# Designing a minibinder against an Ottowia PsbP C-terminal domain-containing protein

This site asks a binder to cover a greasy surface while accommodating the charges around it. On the target, a PsbP C-terminal domain-containing protein from Ottowia, leucines and aromatic residues from helix and strands lie among several arginines, a lysine and a few acidic side chains.

Target sequence: MARSVRRWRAVALWLSACLATAAFAAAPSVPATATFVDKASGVTYDYPASFKLDPEFHGSPVMIGVSDSSMEKGDISFRFLTDPALVPKVDSAADAEQLGAALRARLDAFLRRAQFQRMGSTQLLGRPAADVVYRHILNVASGRPLQLRLVATVIGGKTYFLRCSYPADLAAEYDAVCDAIRDSARLR

Starting binder, 68 residues: RRRRRRRRRGGDRSDDEREEELIEFIREEFDEKRREYKEKHPGVSDSEVYKLALFAFRIFYEPYFEDR

Here is the predicted structure of the unmutated complex.
Amino acid sequence: MARSVRRWRAVALWLSACLATAAFAAAPSVPATATFVDKASGVTYDYPASFKLDPEFHGSPVMIGVSDSSMEKGDISFRFLTDPALVPKVDSAADAEQLGAALRARLDAFLRRAQFQRMGSTQLLGRPAADVVYRHILNVASGRPLQLRLVATVIGGKTYFLRCSYPADLAAEYDAVCDAIRDSARLR
Amino acid sequence: RRRRRRRRRGGDRSDDEREEELIEFIREEFDEKRREYKEKHPGVSDSEVYKLALFAFRIFYEPYFEDR
């Protein structure tokens, strides 16, 4: 296990002290959230309490049974991934743009069924981050387009990705969920 | 592996059948895209093409793509 696991334990004690339930106690009119500690990525984040964790996604929260479309379960999903660093560092919005370009160079070459939509910069894990959006269609009979949004940064030689996927025609709603998860994410 | 599915006779679980079709589509797409990339970039080794394709497919098709 990486040393980040130990730091997560310390952060978990503080989360217990805060009882992440501040969302439970303080905001009856705001949708409730739950906290997930993702051991694989080392990231802790908050997600809508109505979502279910899908064990087949290695513990990542997914919305199960929300869509009654012909899409497979997991069409609406949110999780963190890690990979070796694609760029040396991301310390600025310009670095985030370079990371976004590096992501596109790797992805566009293989996925002609995916269409690049937009790219920008944002914040993730307290750092500048690439925000890259694709639209794609799975081969299954539904044909319903999905939006895939990747928010990524580089810390300690690793690329951290927040991967958000949902039907493109629901993007207004689920972009907001992706934003909330992005803003809640921390390595502590 | 952790994605073990109880197989149903007669296809009464359309969600399971759709998932199997998607997994097979993704596997076929992975092979096709590696071939296409090698054709466009004949100087790139098979090992490098495989690594580049794994990266892209893991991002786009999880959880339906096994990269291990």
């Amino acid at each position: 296990m990486a040393r980040s696991v130990r730091r997560w334990r310390a952060v978990a004690l503080w989360l217990s002290a805060c009882l992440a339930t501040a969302a439970f106690a303080a905001a009856p009119s705001v949708p409730a959230t739950a906290t997930f500690v993702d051991k694989a990525s080392g990231v802790t984040y908050d997600y809508p309490a109505s979502f279910k964790l899908d064990p087949e996604f290695h513990g990542s929260p997914v919305m199960i049974g929300v869509s009654d479309s012909s899409m497979e379960k997991g069409d609406i999903s949110f999780r963190f991934l890690t990979d070796p660093a694609l760029v040396p560092k991301v310390d600025s919005a310009a670095d985030a743009e370079q990371l976004g370009a590096a992501l596109r160079a790797r992805l566009d070459a293989f996925l002609r069924r995916a269409q690049f939509q937009r790219m920008g910069s944002t914040q993730l894990l307290g750092r500048p981050a690439a925000d890259v959006v694709y639209r794609h269609i799975l081969n299954v009979a539904s044909g319903r387009p999905l939006q895939l949004r990747l928010v990524a940064t580089v810390i300690g030689g690793k690329t951290y990705f927040l991967r958000c996927s949902y039907p493109a025609d629901l993007a207004a709603e689920y972009d907001a969920v992706c934003d909330a998860i992005r803003d809640s994410a921390r390595l502590r | 592996r952790r994605r073990r599915r109880r197989r149903r006779r007669g296809g009464d679980r359309s969600d399971d059948e759709r998932e199997e079709e998607l997994i097979e589509f993704i596997r076929e797409e992975f092979d096709e895209k590696r071939r296409e990339y090698k054709e466009k970039h004949p100087g790139v080794s098979d090992s490098e093409v495989y690594k580049l394709a794994l990266f892209a497919f893991r991002i786009f098709y999880e959880p339906y793509f096994e990269d291990r």

All structures here are modelled, and each outcome comes from comparing predicted interfaces, with nothing measured. Every candidate is judged against the parent sequence, meaning the best design up to that point. Replacements are always in the binder.

## E36K

Glu36, in the binder's first helix, forms a salt bridge with target Arg112. With lysine there, predicted affinity decreases sharply. Lys36 finds no lasting partner, probably because the charge reversal turns attraction to the arginine into repulsion.

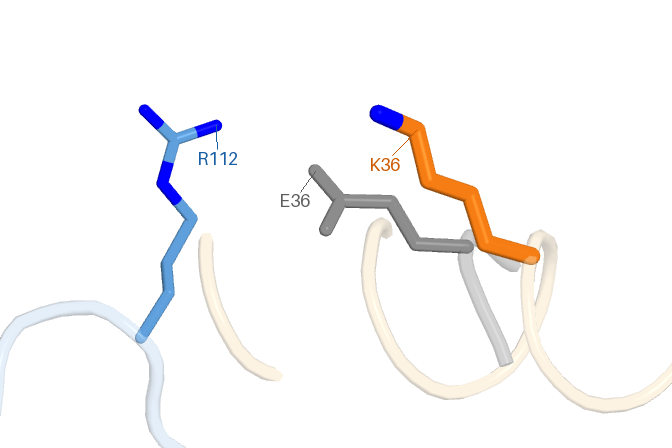
E36K beside target Arg112, with the old side chain in gray, the new one in orange and target residues in blue. The close-ups each come from a single predicted structure, whose polar contacts are dashed; the discussion ignores those that don't recur across predictions.

## E36P

This candidate gives up the same bridge to target Arg112 for a proline. Computed binding goes down. Pro36 makes no consistent contact and the binder shifts on the target, plausibly reflecting both the missing charge and proline's tendency to distort helices.

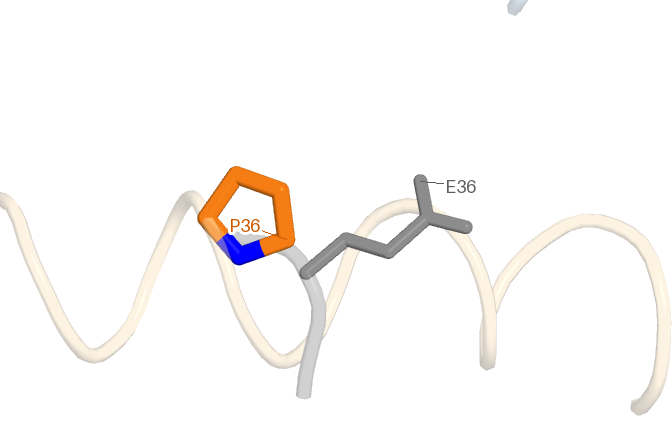
E36P, with the old binder superimposed on the new pose.

## E19L

Glu19, in the first helix, only grazes target Lys73. Leucine is predicted to be deleterious. It does not engage the target, and binder Glu62 and Tyr64 lose hydrogen bonds to target Arg163 and Lys73, respectively. An acid may suit the nearby lysine better, although so faint a contact is thin evidence.

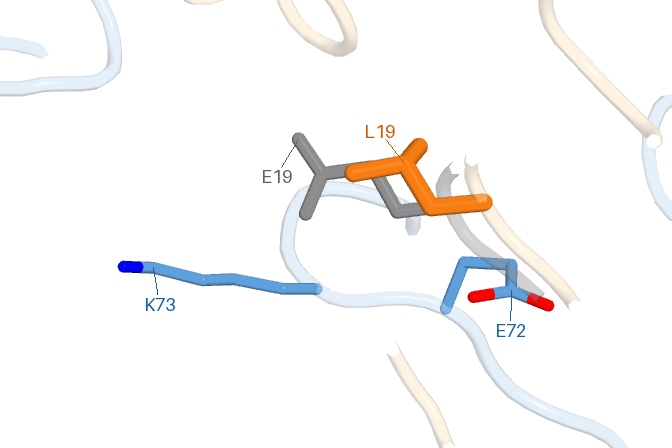
E19L near target Glu72 and Lys73.

## L22W/A56E

Leu22 in the first helix rests against target Leu138 and Val140, while Ala56 in the second sits among target Leu107, Phe110 and Leu111. Computed binding goes down steeply, and the binder can no longer be placed reliably. Burying a charge at position 56 is a plausible cause, but the bulky tryptophan could also contribute.

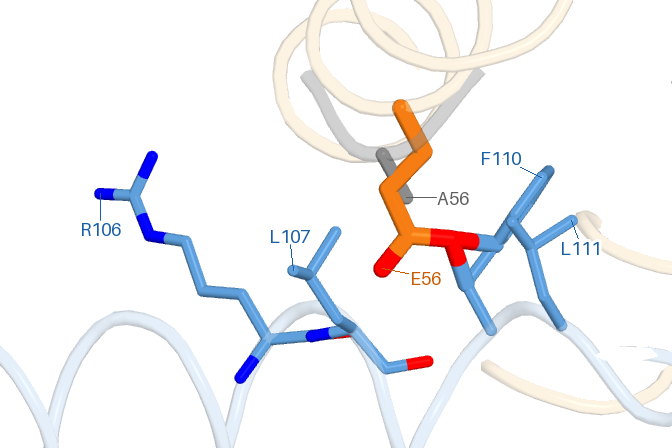
A56E among target Arg106, Leu107, Phe110 and Leu111.

## K33A

Lys33, in the first helix, leans on target Phe110 and holds its positive charge near target Arg112. Alanine is predicted to be beneficial, and this candidate becomes the parent sequence. Ala33 only brushes those residues, while binder Glu32 now meets Arg112 and binder Phe25 reaches target Leu138. Relief of charge repulsion probably outweighs the lost packing.

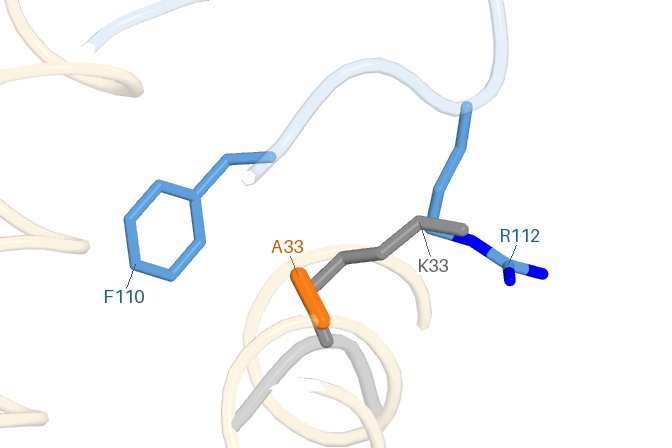
K33A beside target Phe110 and Arg112.

## E32W/F60E

Glu32 in the first helix lies against target Arg112. Phe60 in the second fills a pocket of target Leu107, Leu111, Ala114, Tyr134 and Leu148, and makes a backbone hydrogen bond to target Arg163. The pair is predicted to be neutral and is not kept.

Trp32 still touches Arg112, whereas Glu60 contacts only target Leu111 and His136, and binder Glu36 loses its salt bridge. Tryptophan lying against arginine might offset these losses, but the contacts do not really explain the tolerance.

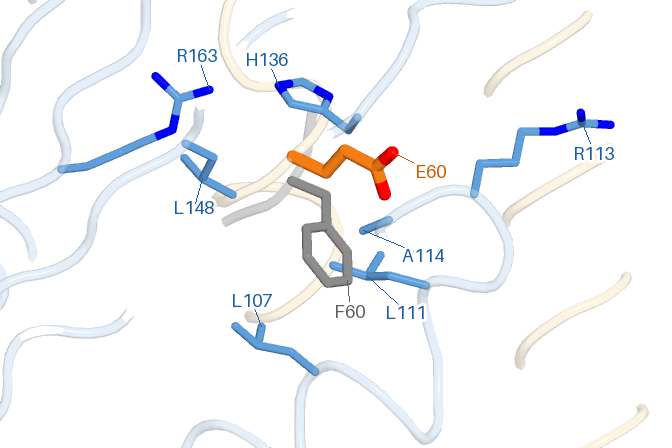
F60E with target Leu107, Leu111, His136, Leu148 and Arg163.

## Y61Q

Tyr61 ends the second helix and touches target Leu138. Predicted affinity decreases with glutamine. Gln61 retains that contact, but a smaller, polar amide is probably a poorer partner for leucine than an aromatic ring. Binder Tyr64 also loses a hydrogen bond to target Asp75.

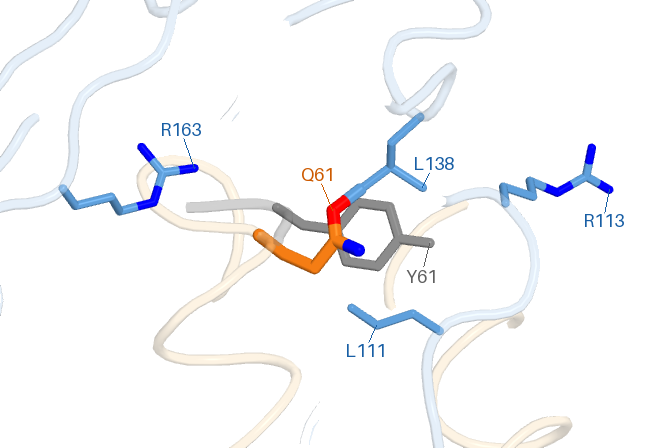
Y61Q near target Leu111, Arg113, Leu138 and Arg163.

## L22H/E29I

Leu22 contacts target Leu138, and Glu29, further along the first helix, forms salt bridges with target Arg112 and Arg113. Together the replacements are predicted to be deleterious. His22 touches target Leu138 and Asn139, while Ile29 keeps only the packing against Arg113. Lost charge pairing is a likely cause, though this candidate cannot separate the replacements.

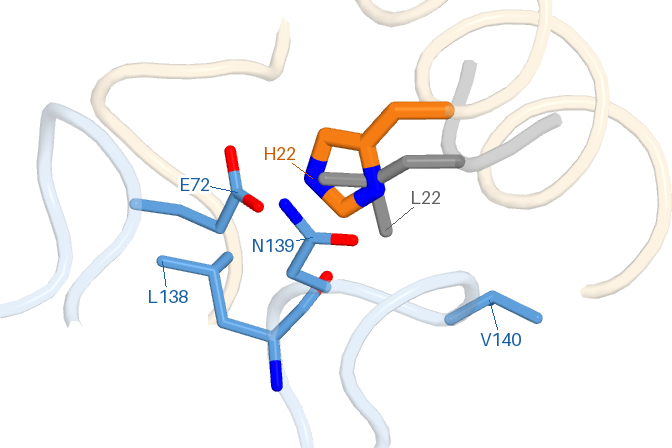
L22H with target Glu72, Leu138, Asn139 and Val140.

## E29I

Here only Glu29, the partner of target Arg112 and Arg113, is replaced. Computed binding again goes down, so a loss does not require His22. Ile29 lies against Arg113 but cannot balance its charge. Binder Glu32 picks up a salt bridge to that arginine, apparently without making up the difference.

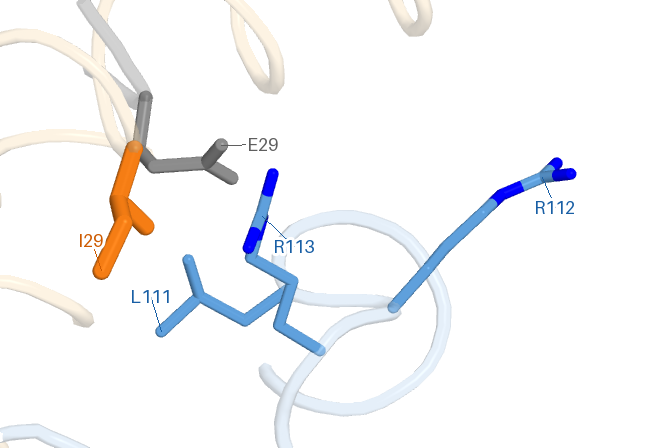
E29I beside target Leu111, Arg112 and Arg113.

## R1K

Arg1 begins the binder's N-terminal loop and has no persistent contact with the target. With lysine, predicted affinity decreases. Lys1 is equally unengaged, and although binder Glu62 stops packing against target Arg79, the contacts offer no clear explanation.

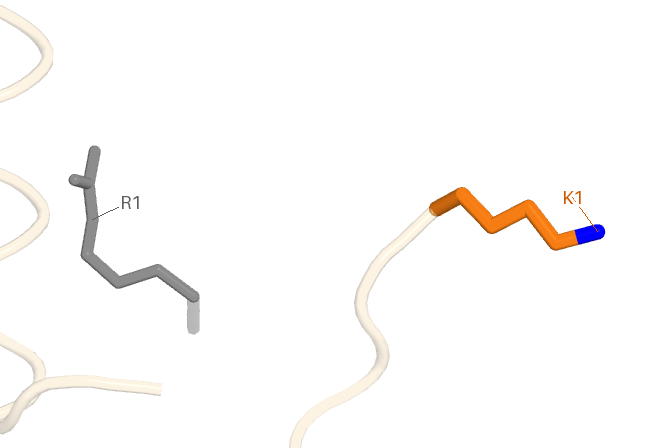
R1K, with the old binder overlaid on the new pose.

## E29A/Y61V

This candidate alters both Glu29, paired with target Arg112 and Arg113, and Tyr61, next to target Leu138. It is predicted to be deleterious. Ala29 still touches Arg113 and Val61 still touches Leu138, but the salt bridges disappear, as does the one from binder Arg18 to target Glu72. That fits a preference for an acid at 29, although either replacement could be responsible.

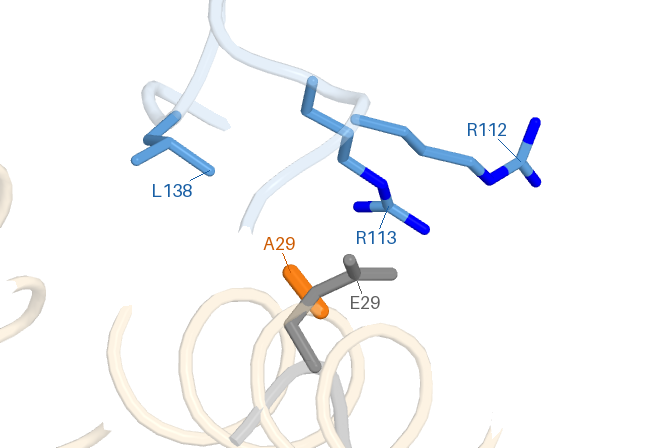
E29A with target Arg112, Arg113 and Leu138.

## E62S/P63E

In the loop after the second helix, Glu62 forms a salt bridge with target Arg79 and a backbone hydrogen bond to target Arg163. Pro63 rests on target Phe57. Computed binding goes up, and both replacements join K33A in the parent sequence.

Ser62 hydrogen-bonds to Arg79 and lies against Arg163. Glu63 keeps the contact with target Phe57 while pairing with both arginines. Moving the acid along by one residue seems to place it better between these charges, but neither replacement is tested alone.

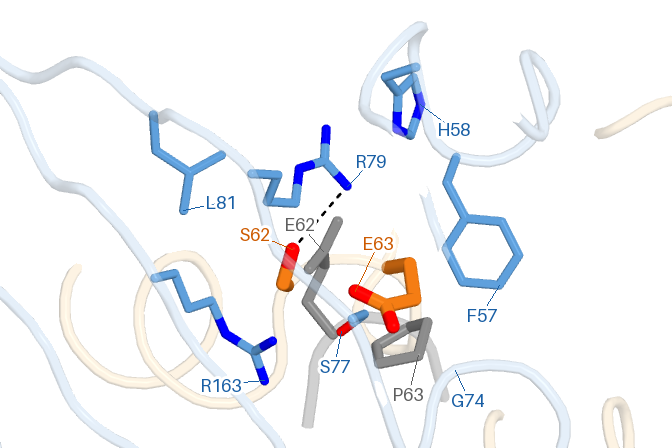
E62S/P63E with target Phe57, Ser77, Arg79 and Arg163.

## F60V

In the parent sequence, Phe60 is surrounded by target Leu107, Leu111, Ala114, Tyr134, His136 and Leu148. Valine is predicted to be deleterious. It preserves the backbone hydrogen bond to target Arg163 but no longer reaches Leu107, Ala114 or Tyr134, which suggests an underfilled pocket.

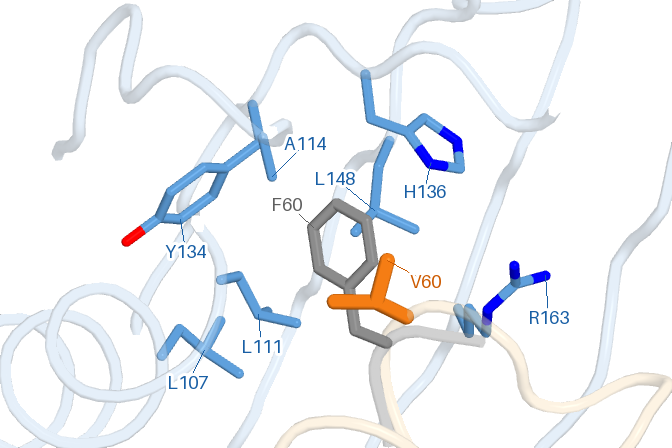
F60V among target Leu107, Leu111, Ala114, Tyr134, His136 and Leu148.

## F57L/F60Y

The binder's own Phe57, in the second helix, contacts target Phe110 and Leu111, one turn from Phe60 in its pocket. When both are replaced, predicted affinity decreases greatly. Leu57 loses steady contact with the target, while Tyr60 keeps the pocket contacts apart from target His136. Lost packing at 57, the cost of burying a hydroxyl at 60, or both could account for this.

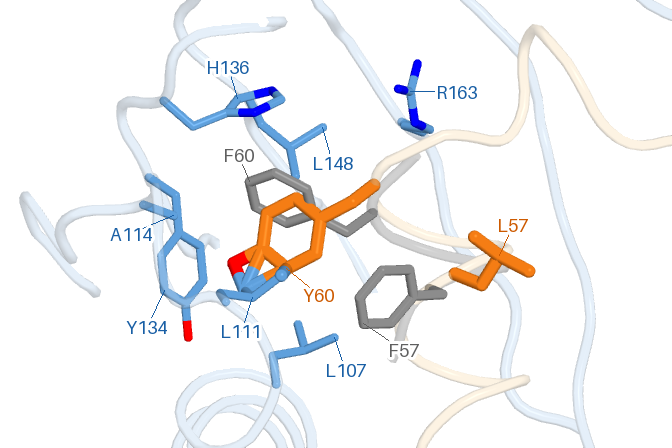
F57L/F60Y with target Leu107, Leu111, Tyr134, His136 and Leu148.

## F60L

Leucine now replaces the Phe60 ring, which spans the pocket from target Leu107 to Tyr134. Computed binding goes down. Leu60 retains the backbone bond to target Arg163, but its packing shrinks to target Leu111 and His136. As with valine, hydrophobic character alone appears insufficient. The neutral E32W/F60E candidate cautions, however, that losing the ring is not costly in every context.

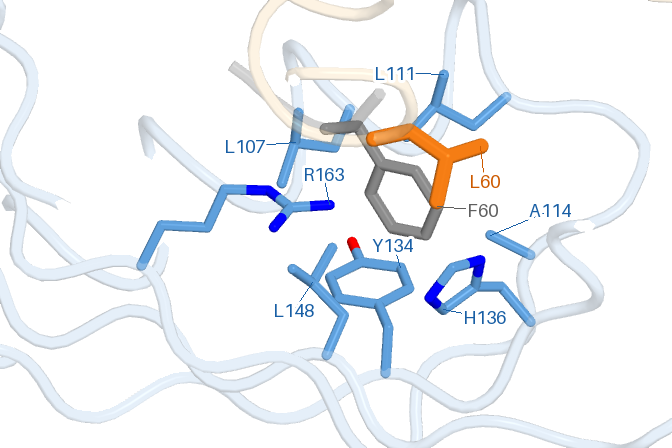
F60L among target Leu107, Leu111, Tyr134, His136 and Arg163.

## L22V/F55I

Leu22 touches target Glu72 and Leu138. Phe55, in the second helix, spreads across target Asp83, Leu86, Leu103, Arg106 and Phe161. The combination is predicted to be neutral, and the parent sequence stays unchanged. Val22 retains Leu138, while Ile55 only skims Asp83 and Arg106. The contacts do not reveal why so much packing can be spared.

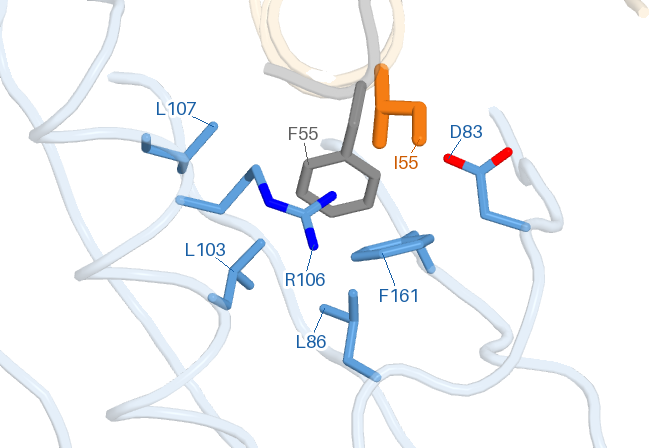
F55I with target Asp83, Leu86, Leu103, Arg106, Leu107 and Phe161.

## What this target wants from a binder

The best design overall is K33A/E62S/P63E. Its predicted affinity is far higher than that of the start, and its interface is modelled with confidence.

Final sequence: RRRRRRRRRGGDRSDDEREEELIEFIREEFDEARREYKEKHPGVSDSEVYKLALFAFRIFYSEYFEDR

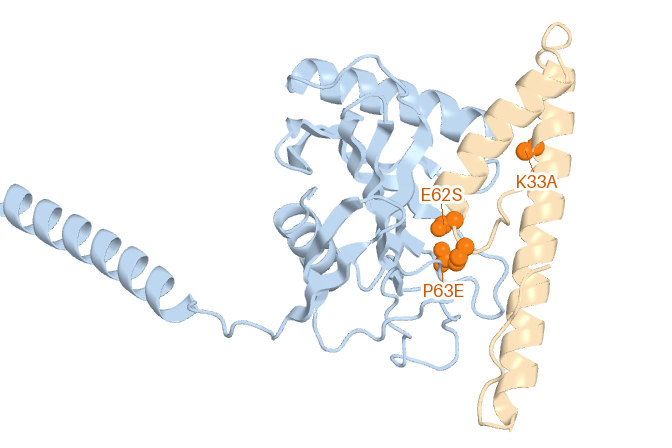
The final complex, with the target in pale blue, the binder in pale orange and side chains that differ from the start as orange spheres.

The predictions favor a hydrophobic face on the binder's second helix. Ala56 and Phe57 cover the target helix around Phe110, Ile59 meets target Leu81, Leu150 and Phe161, and Phe60 fills the pocket beside target Tyr134. Phenylalanine is preferred to valine or leucine at 60, and tyrosine to glutamine at 61. Positions 22 and 55 accept smaller hydrophobic residues, at least together.

Around that core, the predictions favor acids facing the target's arginines: Glu29 for Arg112 and Arg113, and Glu63, alongside a small polar Ser62, for Arg79 and Arg163. Position 33 does better with a small, uncharged side chain. Glutamate is also preferred at 36 in the starting design, although its salt bridge is absent from the final model. Binder Arg18 and Arg58 pair with target Glu72 and Asp83, respectively, but neither is tested.

The predictions argue against lysine near target Arg112, proline at 36, leucine at 19 and removal of the acid at 29. They strongly disfavor L22W/A56E and F57L/F60Y, with the caveat that these are assessed only as pairs.